# Mutating a nanobody against a SnoaL-like protein

The target is a SnoaL-like domain-containing protein from Hypocreales.

Target sequence: MSALSQAIKDTTKGFLKSYVDASLAKNPQLLSDYLSQDCVRFIGPQSYLQSVGAPADFSMNNTEYESHFGKMEFYTFHTHEIHDLTIDTENLKAAARSDLTGTFIDGKKLSRTFVWFLDFNDDGTKIIKTYQHNDSEEGRNFQATIRTYKEAKNQAEVV

Starting nanobody, numbered sequentially along the chain: QVQLQESGGGLVQAGGSLRLSCAAAGRTSSIIYMGWFRQAPGKEREFVGTMLWVNGSTYYADSVKGRFIISRDNAKNTVYLQMNSLKPEDTAVYYCAALAYDSDTLKLDFYWGQGTQVTVSS

Structure prediction before any mutation:
Amino acid sequence: MSALSQAIKDTTKGFLKSYVDASLAKNPQLLSDYLSQDCVRFIGPQSYLQSVGAPADFSMNNTEYESHFGKMEFYTFHTHEIHDLTIDTENLKAAARSDLTGTFIDGKKLSRTFVWFLDFNDDGTKIIKTYQHNDSEEGRNFQATIRTYKEAKNQAEVV
Amino acid sequence: QVQLQESGGGLVQAGGSLRLSCAAAGRTSSIIYMGWFRQAPGKEREFVGTMLWVNGSTYYADSVKGRFIISRDNAKNTVYLQMNSLKPEDTAVYYCAALAYDSDTLKLDFYWGQGTQVTVSS
């Protein structure tokens, strides 16, 4: 395995694990540790974006993505397992499937599945673009569950 | 591994107050949430409230909001449940619970106390 291929592999694994690390620390800034400062994050599929009222070409910078997670107060992620990893060193890209698991504050289990398409900088140590493909039902259920906990807290929260 | 020990349960008249305590021992630096569940006879265990350990923020079920207060003793890894304006429907076994992450086994689990009985008489 080339040095570039190994760097891309390590960066991809670190990025996916950052979800667990951020939730354990309750610090969403950790979600960006493996991303370049100018990274652009895209979300799909379009049916998911439509179901949450977002435009078809919706994207976020690092700060906006971190803010979407807020303080991560209603759940904790446990594992973020990668099932496939395909690396294209010539085009500085990788693709992966992943499963994210965790627990909500009341003990209910959390599960999210993703497909990722990632673009890397020249040495493979930072991600410069992400495409995060969600299961739309899982995404909506996660948000609805979070909303239920926010309402139970009886406190205003700005989304 | 975290061990939890509840205390403070008992019999109290409706409208009264009672304070429960739960002390944690073991790998207490791994605690993420620490709080309370309860189980009435013939019912499923239900969430009462919890504290996010890193910053002390508290969260409550609707049925106890405004009447129950969770607090902690920072020095002793102890969480408290102050139960005010108690009603007969608050009668249950109250369990202390902690969600904790074990970095050695990479396992995220709830840990449970033995439970303490609270009985509210009319």

All structures here are computer models, and every effect on binding is predicted from them rather than measured.

## The CDR loops and the target surface beneath them

Should Y33W and Y59D go into the affinity-maturation round together? No; they are predicted to undermine binding severely. In the starting design, our template, Tyr33 of CDR1 hydrogen-bonds to target Lys26 and the backbone of target Glu73 and Tyr75. Tyr59 of CDR2 hydrogen-bonds to target Glu73 and lies against target Phe74, Ile105 and Lys153. The mutant cannot be placed reliably, and the two mutations' effects cannot be separated.

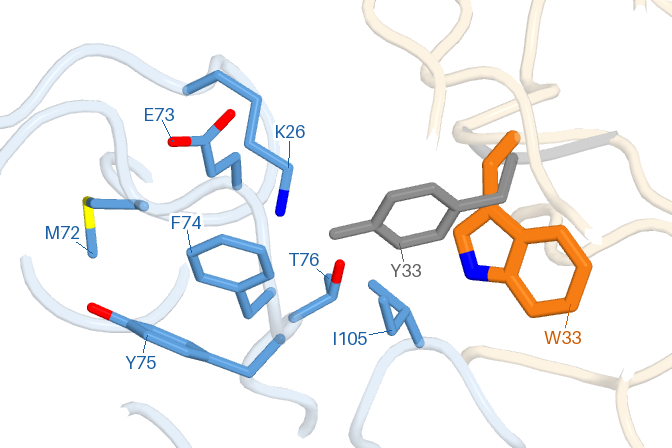
Y33W overlaid on the template's pose, with the old side chain gray, the new one orange, and target residues including Lys26, Glu73 and Tyr75 blue. Here and below, any dashes link polar atoms that lie close in one sampled model; the text goes by what most predictions agree on, which may be fewer bonds.

Good or bad for binding: L52I with Y101W? Very bad, by prediction. The template's Leu52 in CDR2 rests against target Lys26 and Glu73, while its Tyr101 in CDR3 touches target Leu24. No dependable pose emerges, so contacts cannot show which mutation is responsible.

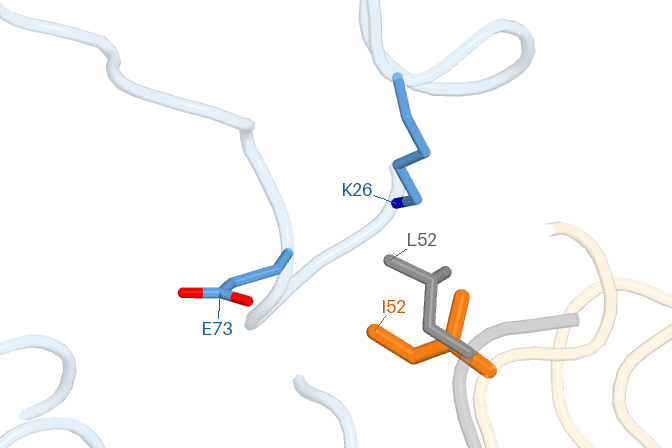
L52I beside target Lys26 and Glu73.

Does Y33F improve binding, or is it a liability? It is a major predicted liability. Phenylalanine keeps a ring that could cover target Ile105, as the template's Tyr33 does, but it lacks the hydroxyl. That alone leaves the pose uncertain, suggesting that the tyrosine's hydrogen bonds anchor the nanobody.

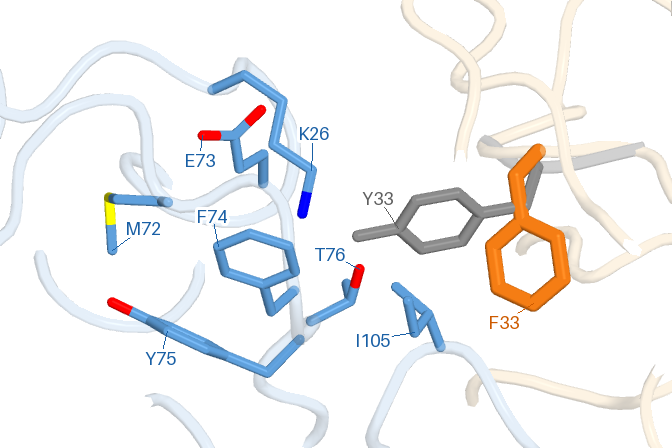
Y33F overlaid on the template's pose, near target Lys26, Glu73, Tyr75 and Ile105.

Should L108A go into the maturation round? It is optional; predicted binding is about the same, and the template keeps its leucine. In CDR3, Leu108 contacts Thr76 and His78 on a target strand. Alanine gives up the Thr76 contact but still touches His78 and keeps the backbone hydrogen bond to it. Binder Leu99 now reaches target Thr76, while binder Leu106 loses its backbone bond to target His78. The full bulk of leucine seems dispensable.

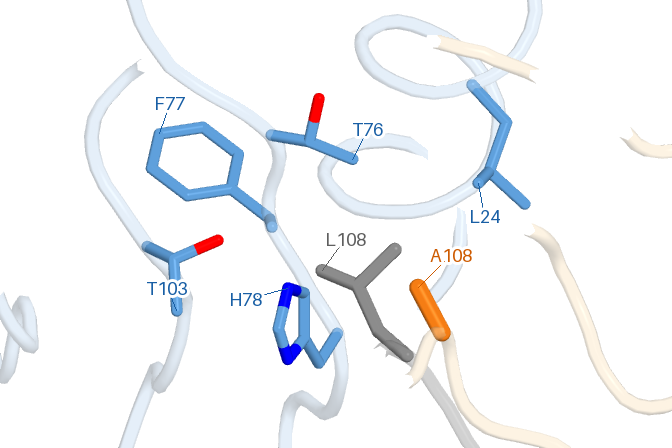
L108A facing target Thr76, Phe77 and His78.

Good or bad for binding: Y59F? Good, according to the prediction, and this mutant becomes the template. The ring loses its hydrogen bond to target Glu73 but stays against target Glu73, Phe74, Ile105 and Lys153. Binder Ser57 now bonds to that glutamate, and binder Lys65 gains contact with target Gln155. This partly greasy patch seems to need the ring more than the hydroxyl, whose role a neighbor can fill.

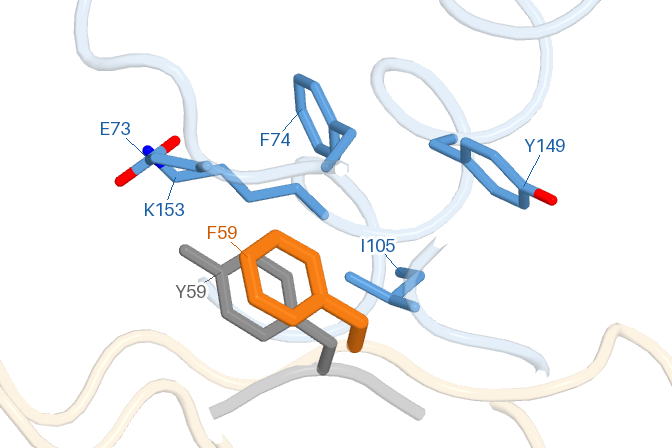
Y59F among target Glu73, Phe74, Ile105, Tyr149 and Lys153.

Does Y33D with F59H improve binding, or is it a liability? It is a severe liability in the model, which finds no convincing pose. Aspartate is probably too short to reproduce the hydrogen bonds of binder Tyr33, and it brings negative charge near target Glu73. Histidine offers target Phe74 and Ile105 a more polar ring than before. Either mutation could contribute.

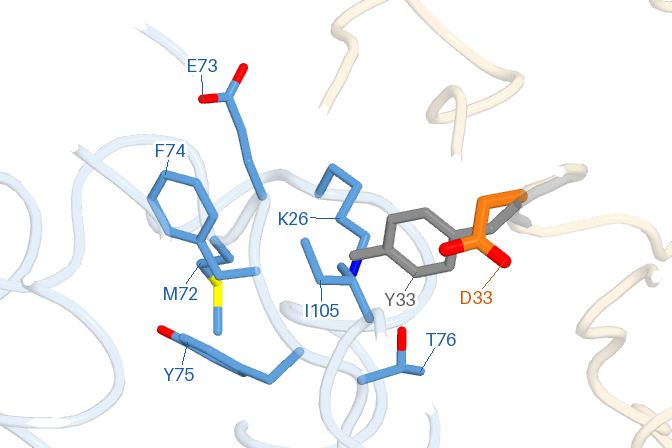
Y33D overlaid on the template's pose, near target Lys26, Glu73 and Tyr75.

## Around target Leu24, Lys26 and Thr76

Should I32V go into the maturation round? No; it is predicted to weaken binding in this template. Both isoleucine and valine at this CDR1 position only graze target Leu24, Lys26 and Thr76, so local contacts do not explain the result. The cost may be indirect: despite gains elsewhere, hydrogen bonds disappear between binder Ser57 and target Glu73, and between binder Leu106 and target His78.

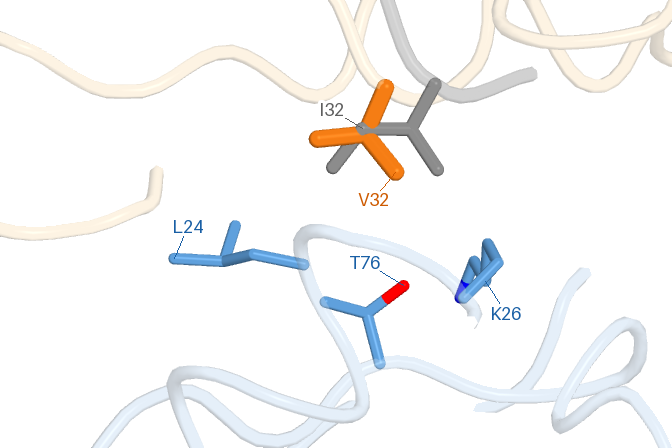
I32V near target Leu24, Lys26 and Thr76.

Good or bad for binding: L52I with L108A? Good, by prediction, and both join Y59F in the template. Binder residue 52 keeps its contact with target Glu73 and trades target Lys26 for Ile105, a natural partner for a branched hydrocarbon. Binder residue 108 lets go of target Thr76 but stays against His78.

Nearby, binder Ile32 settles against target Leu24 and Thr76, and binder Tyr33 gains a hydrogen bond to that threonine. Some contacts are lost, including the bond from binder Ser57 to target Glu73. The pair may seat CDR1 better, though this mutant cannot divide the credit.

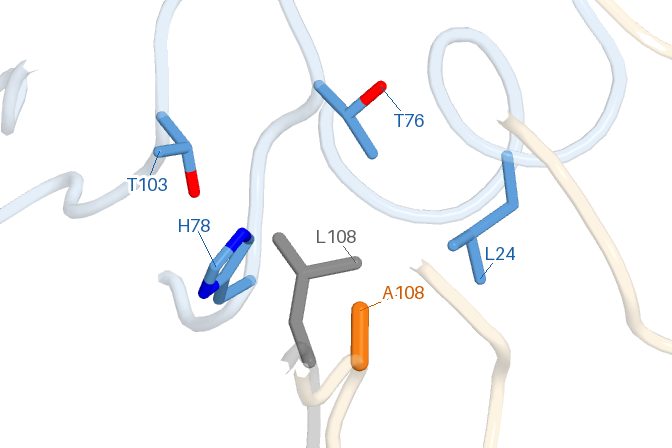
L108A with target Leu24, Thr76, His78 and Thr103.

Does Y33W alone improve binding, or is it a liability? It is a large predicted liability. The template's Tyr33 now hydrogen-bonds to target Lys26 and Thr76 as well as the backbone of target Glu73 and Tyr75. With tryptophan there is no trustworthy pose. Its larger ring and differently placed donor probably cannot satisfy that network.

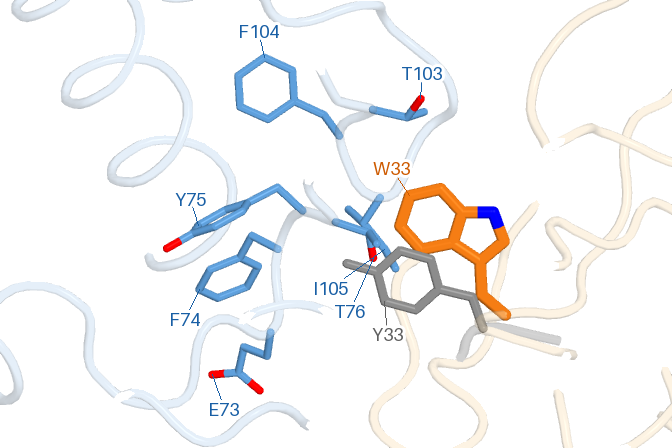
Y33W beside target Glu73, Tyr75, Thr76 and Ile105.

Should I52K go into the maturation round? No; it is expected to undermine binding badly. The template's Ile52 lies against target Glu73 and Ile105. Lysine might seem a good match for the glutamate, yet the mutant cannot be positioned with confidence. Plausibly it sacrifices a compact hydrophobic fit while bringing positive charge close to target Lys26.

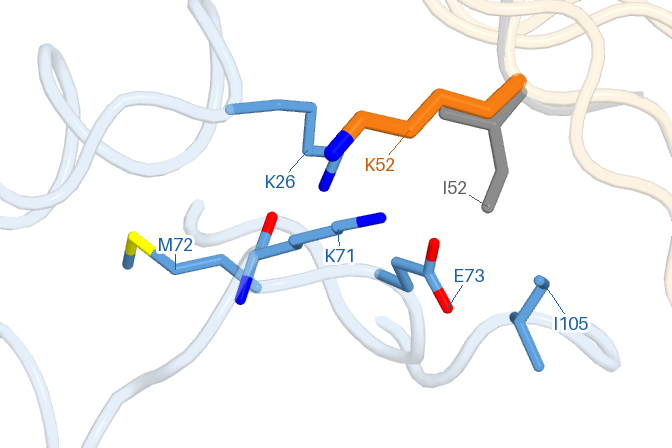
I52K overlaid on the template's pose, near target Lys26, Lys71, Glu73 and Ile105.

Good or bad for binding: Y33L with A108G? Very bad in the model, with no reliable pose. Leucine cannot make the side-chain hydrogen bonds of binder Tyr33, and glycine removes the methyl that binder Ala108 presents to target His78. Earlier mutants make the tyrosine's loss a likely cause, but glycine may add to it.

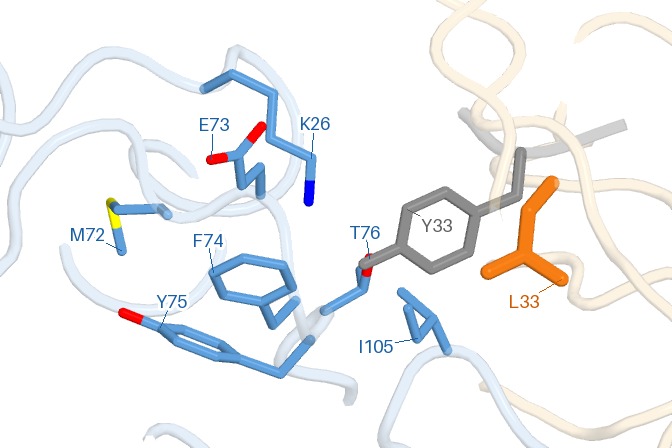
Y33L among target Lys26, Glu73, Tyr75, Thr76 and Ile105.

Does I32V improve binding in the present template, or is it a liability? It improves predicted binding and is carried forward. Binder Ile32 touches target Leu24 and Thr76, whereas the smaller valine touches only Leu24. A lost contact does not itself explain a gain. The same mutation scored worse before L52I and L108A, so perhaps those bring this position close enough to the target for a shorter side chain to fit better.

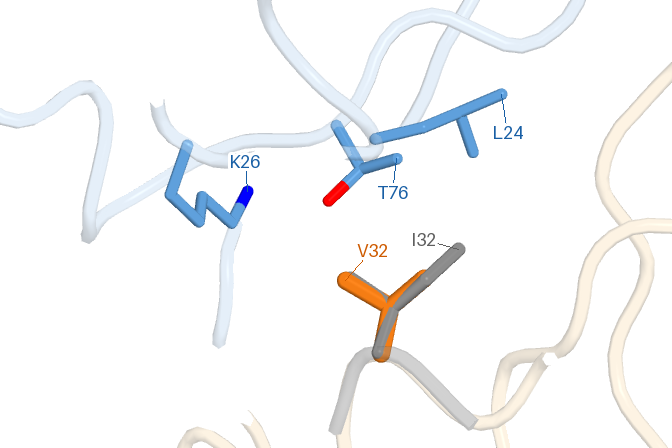
I32V alongside target Leu24, Lys26 and Thr76.

Should I52L, restoring the original residue, go into the maturation round? No; predicted binding falls sharply. In the current template, Ile52 contacts target Lys26, Glu73 and Ile105, and leucine misses Ile105. Although some contacts form elsewhere, binder Val32 leaves target Leu24, binder Thr50 leaves target Ile105, and binder Tyr33 loses its bond to target Thr76. Since leucine and isoleucine are isomers, the position of the branch appears to matter here.

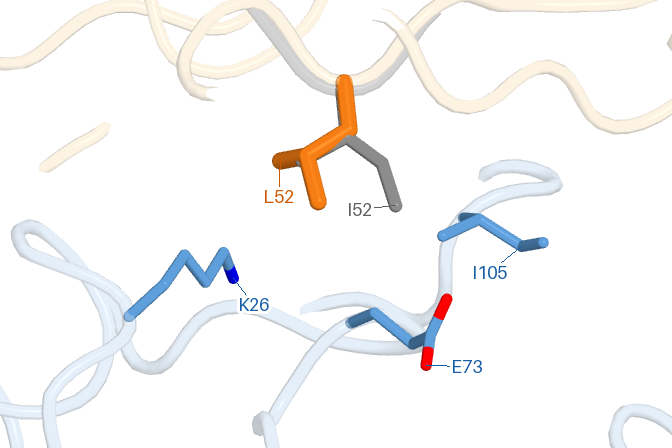
I52L next to target Lys26, Glu73 and Ile105.

## Along the target strand from Tyr75 to Thr79

Good or bad for binding: A108G? Very bad, by prediction. The template's Ala108 rests on target His78 and hydrogen-bonds to it through its own backbone. Glycine hardly reaches the histidine, and binder Phe59 also loses contact with target Lys153. Leucine and alanine are both tolerated, so some side chain seems necessary, whether for packing or for restraining the loop.

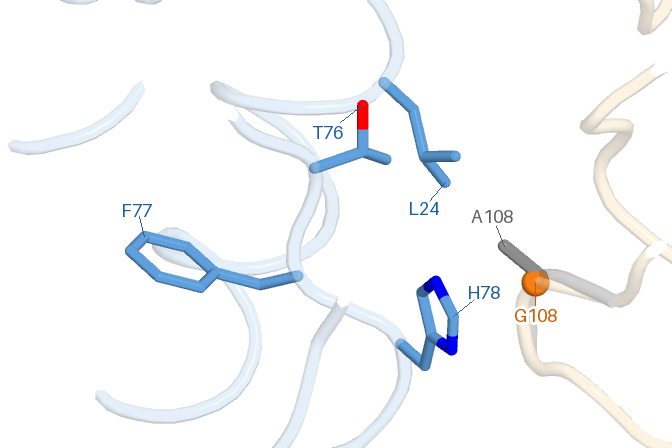
A108G opposite target Thr76, Phe77 and His78.

Does L99Q with Y101R improve binding, or is it a liability? It is a serious predicted liability. In CDR3, glutamine keeps leucine's contact with target Thr76 and adds hydrogen bonds to target Thr76, His78 and Thr103. Arginine touches target Leu24, as tyrosine does. The only contact lost is the bond from binder Tyr33 to target Thr76, so contacts explain the large drop poorly. Stripping water from polar groups may cost more than the new bonds repay, but neither mutation is tested alone.

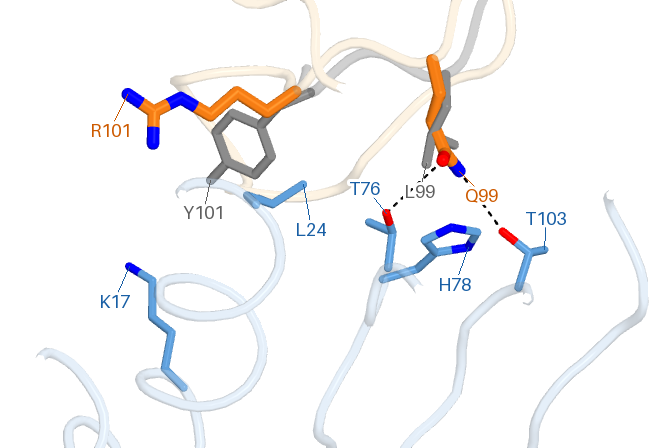
L99Q and Y101R with target Lys17, Leu24, Thr76, His78 and Thr103.

Should Y33M and K107Y go into the maturation round together? No; they are predicted to undermine binding greatly, and no credible pose results. Methionine lacks both the ring and the hydroxyl of binder Tyr33, which probably suffices to explain this. Binder Lys107 touches target Thr79 in the template, and the effect of tyrosine there remains unknown.

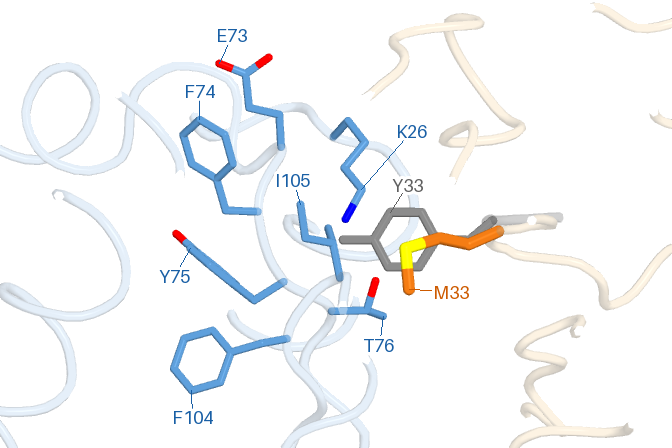
Y33M near target Lys26, Glu73, Tyr75, Thr76 and Ile105.

## The whole interface

The best design carries I32V, L52I, Y59F and L108A. It is predicted to bind far better than the starting nanobody, and its interface is modelled with confidence.

Final sequence: QVQLQESGGGLVQAGGSLRLSCAAAGRTSSIVYMGWFRQAPGKEREFVGTMIWVNGSTFYADSVKGRFIISRDNAKNTVYLQMNSLKPEDTAVYYCAALAYDSDTLKADFYWGQGTQVTVSS

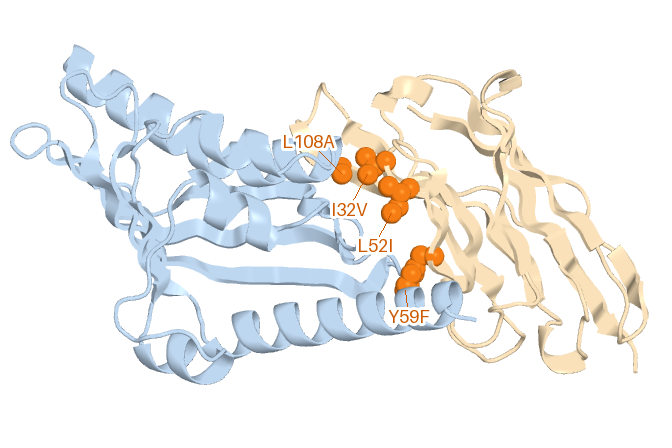
The final complex, with the target pale blue, the binder pale orange, and the side chains from I32V, L52I, Y59F and L108A as orange spheres.

Above all, the predictions favor tyrosine at binder position 33, where it covers target Ile105 and hydrogen-bonds to target Lys26, Thr76 and the backbone of Glu73 and Tyr75. Around it they favor well-fitted hydrophobic side chains: isoleucine at 52 against target Ile105, and phenylalanine at 59 against target Phe74, Ile105 and the helix bearing Tyr149, Ala152 and Lys153. Alanine at binder position 108 is enough to hold target His78. Valine at 32, beside target Leu24, is favored only in the template that already has Ile52 and Ala108.

The predictions argue against replacing binder Tyr33, even with phenylalanine, against exchanging Ile52 for lysine or leucine, and against glycine at 108. More polar residues at binder positions 59 and 99, and tryptophan or arginine at 101, also call for caution, though that evidence comes only from double mutants.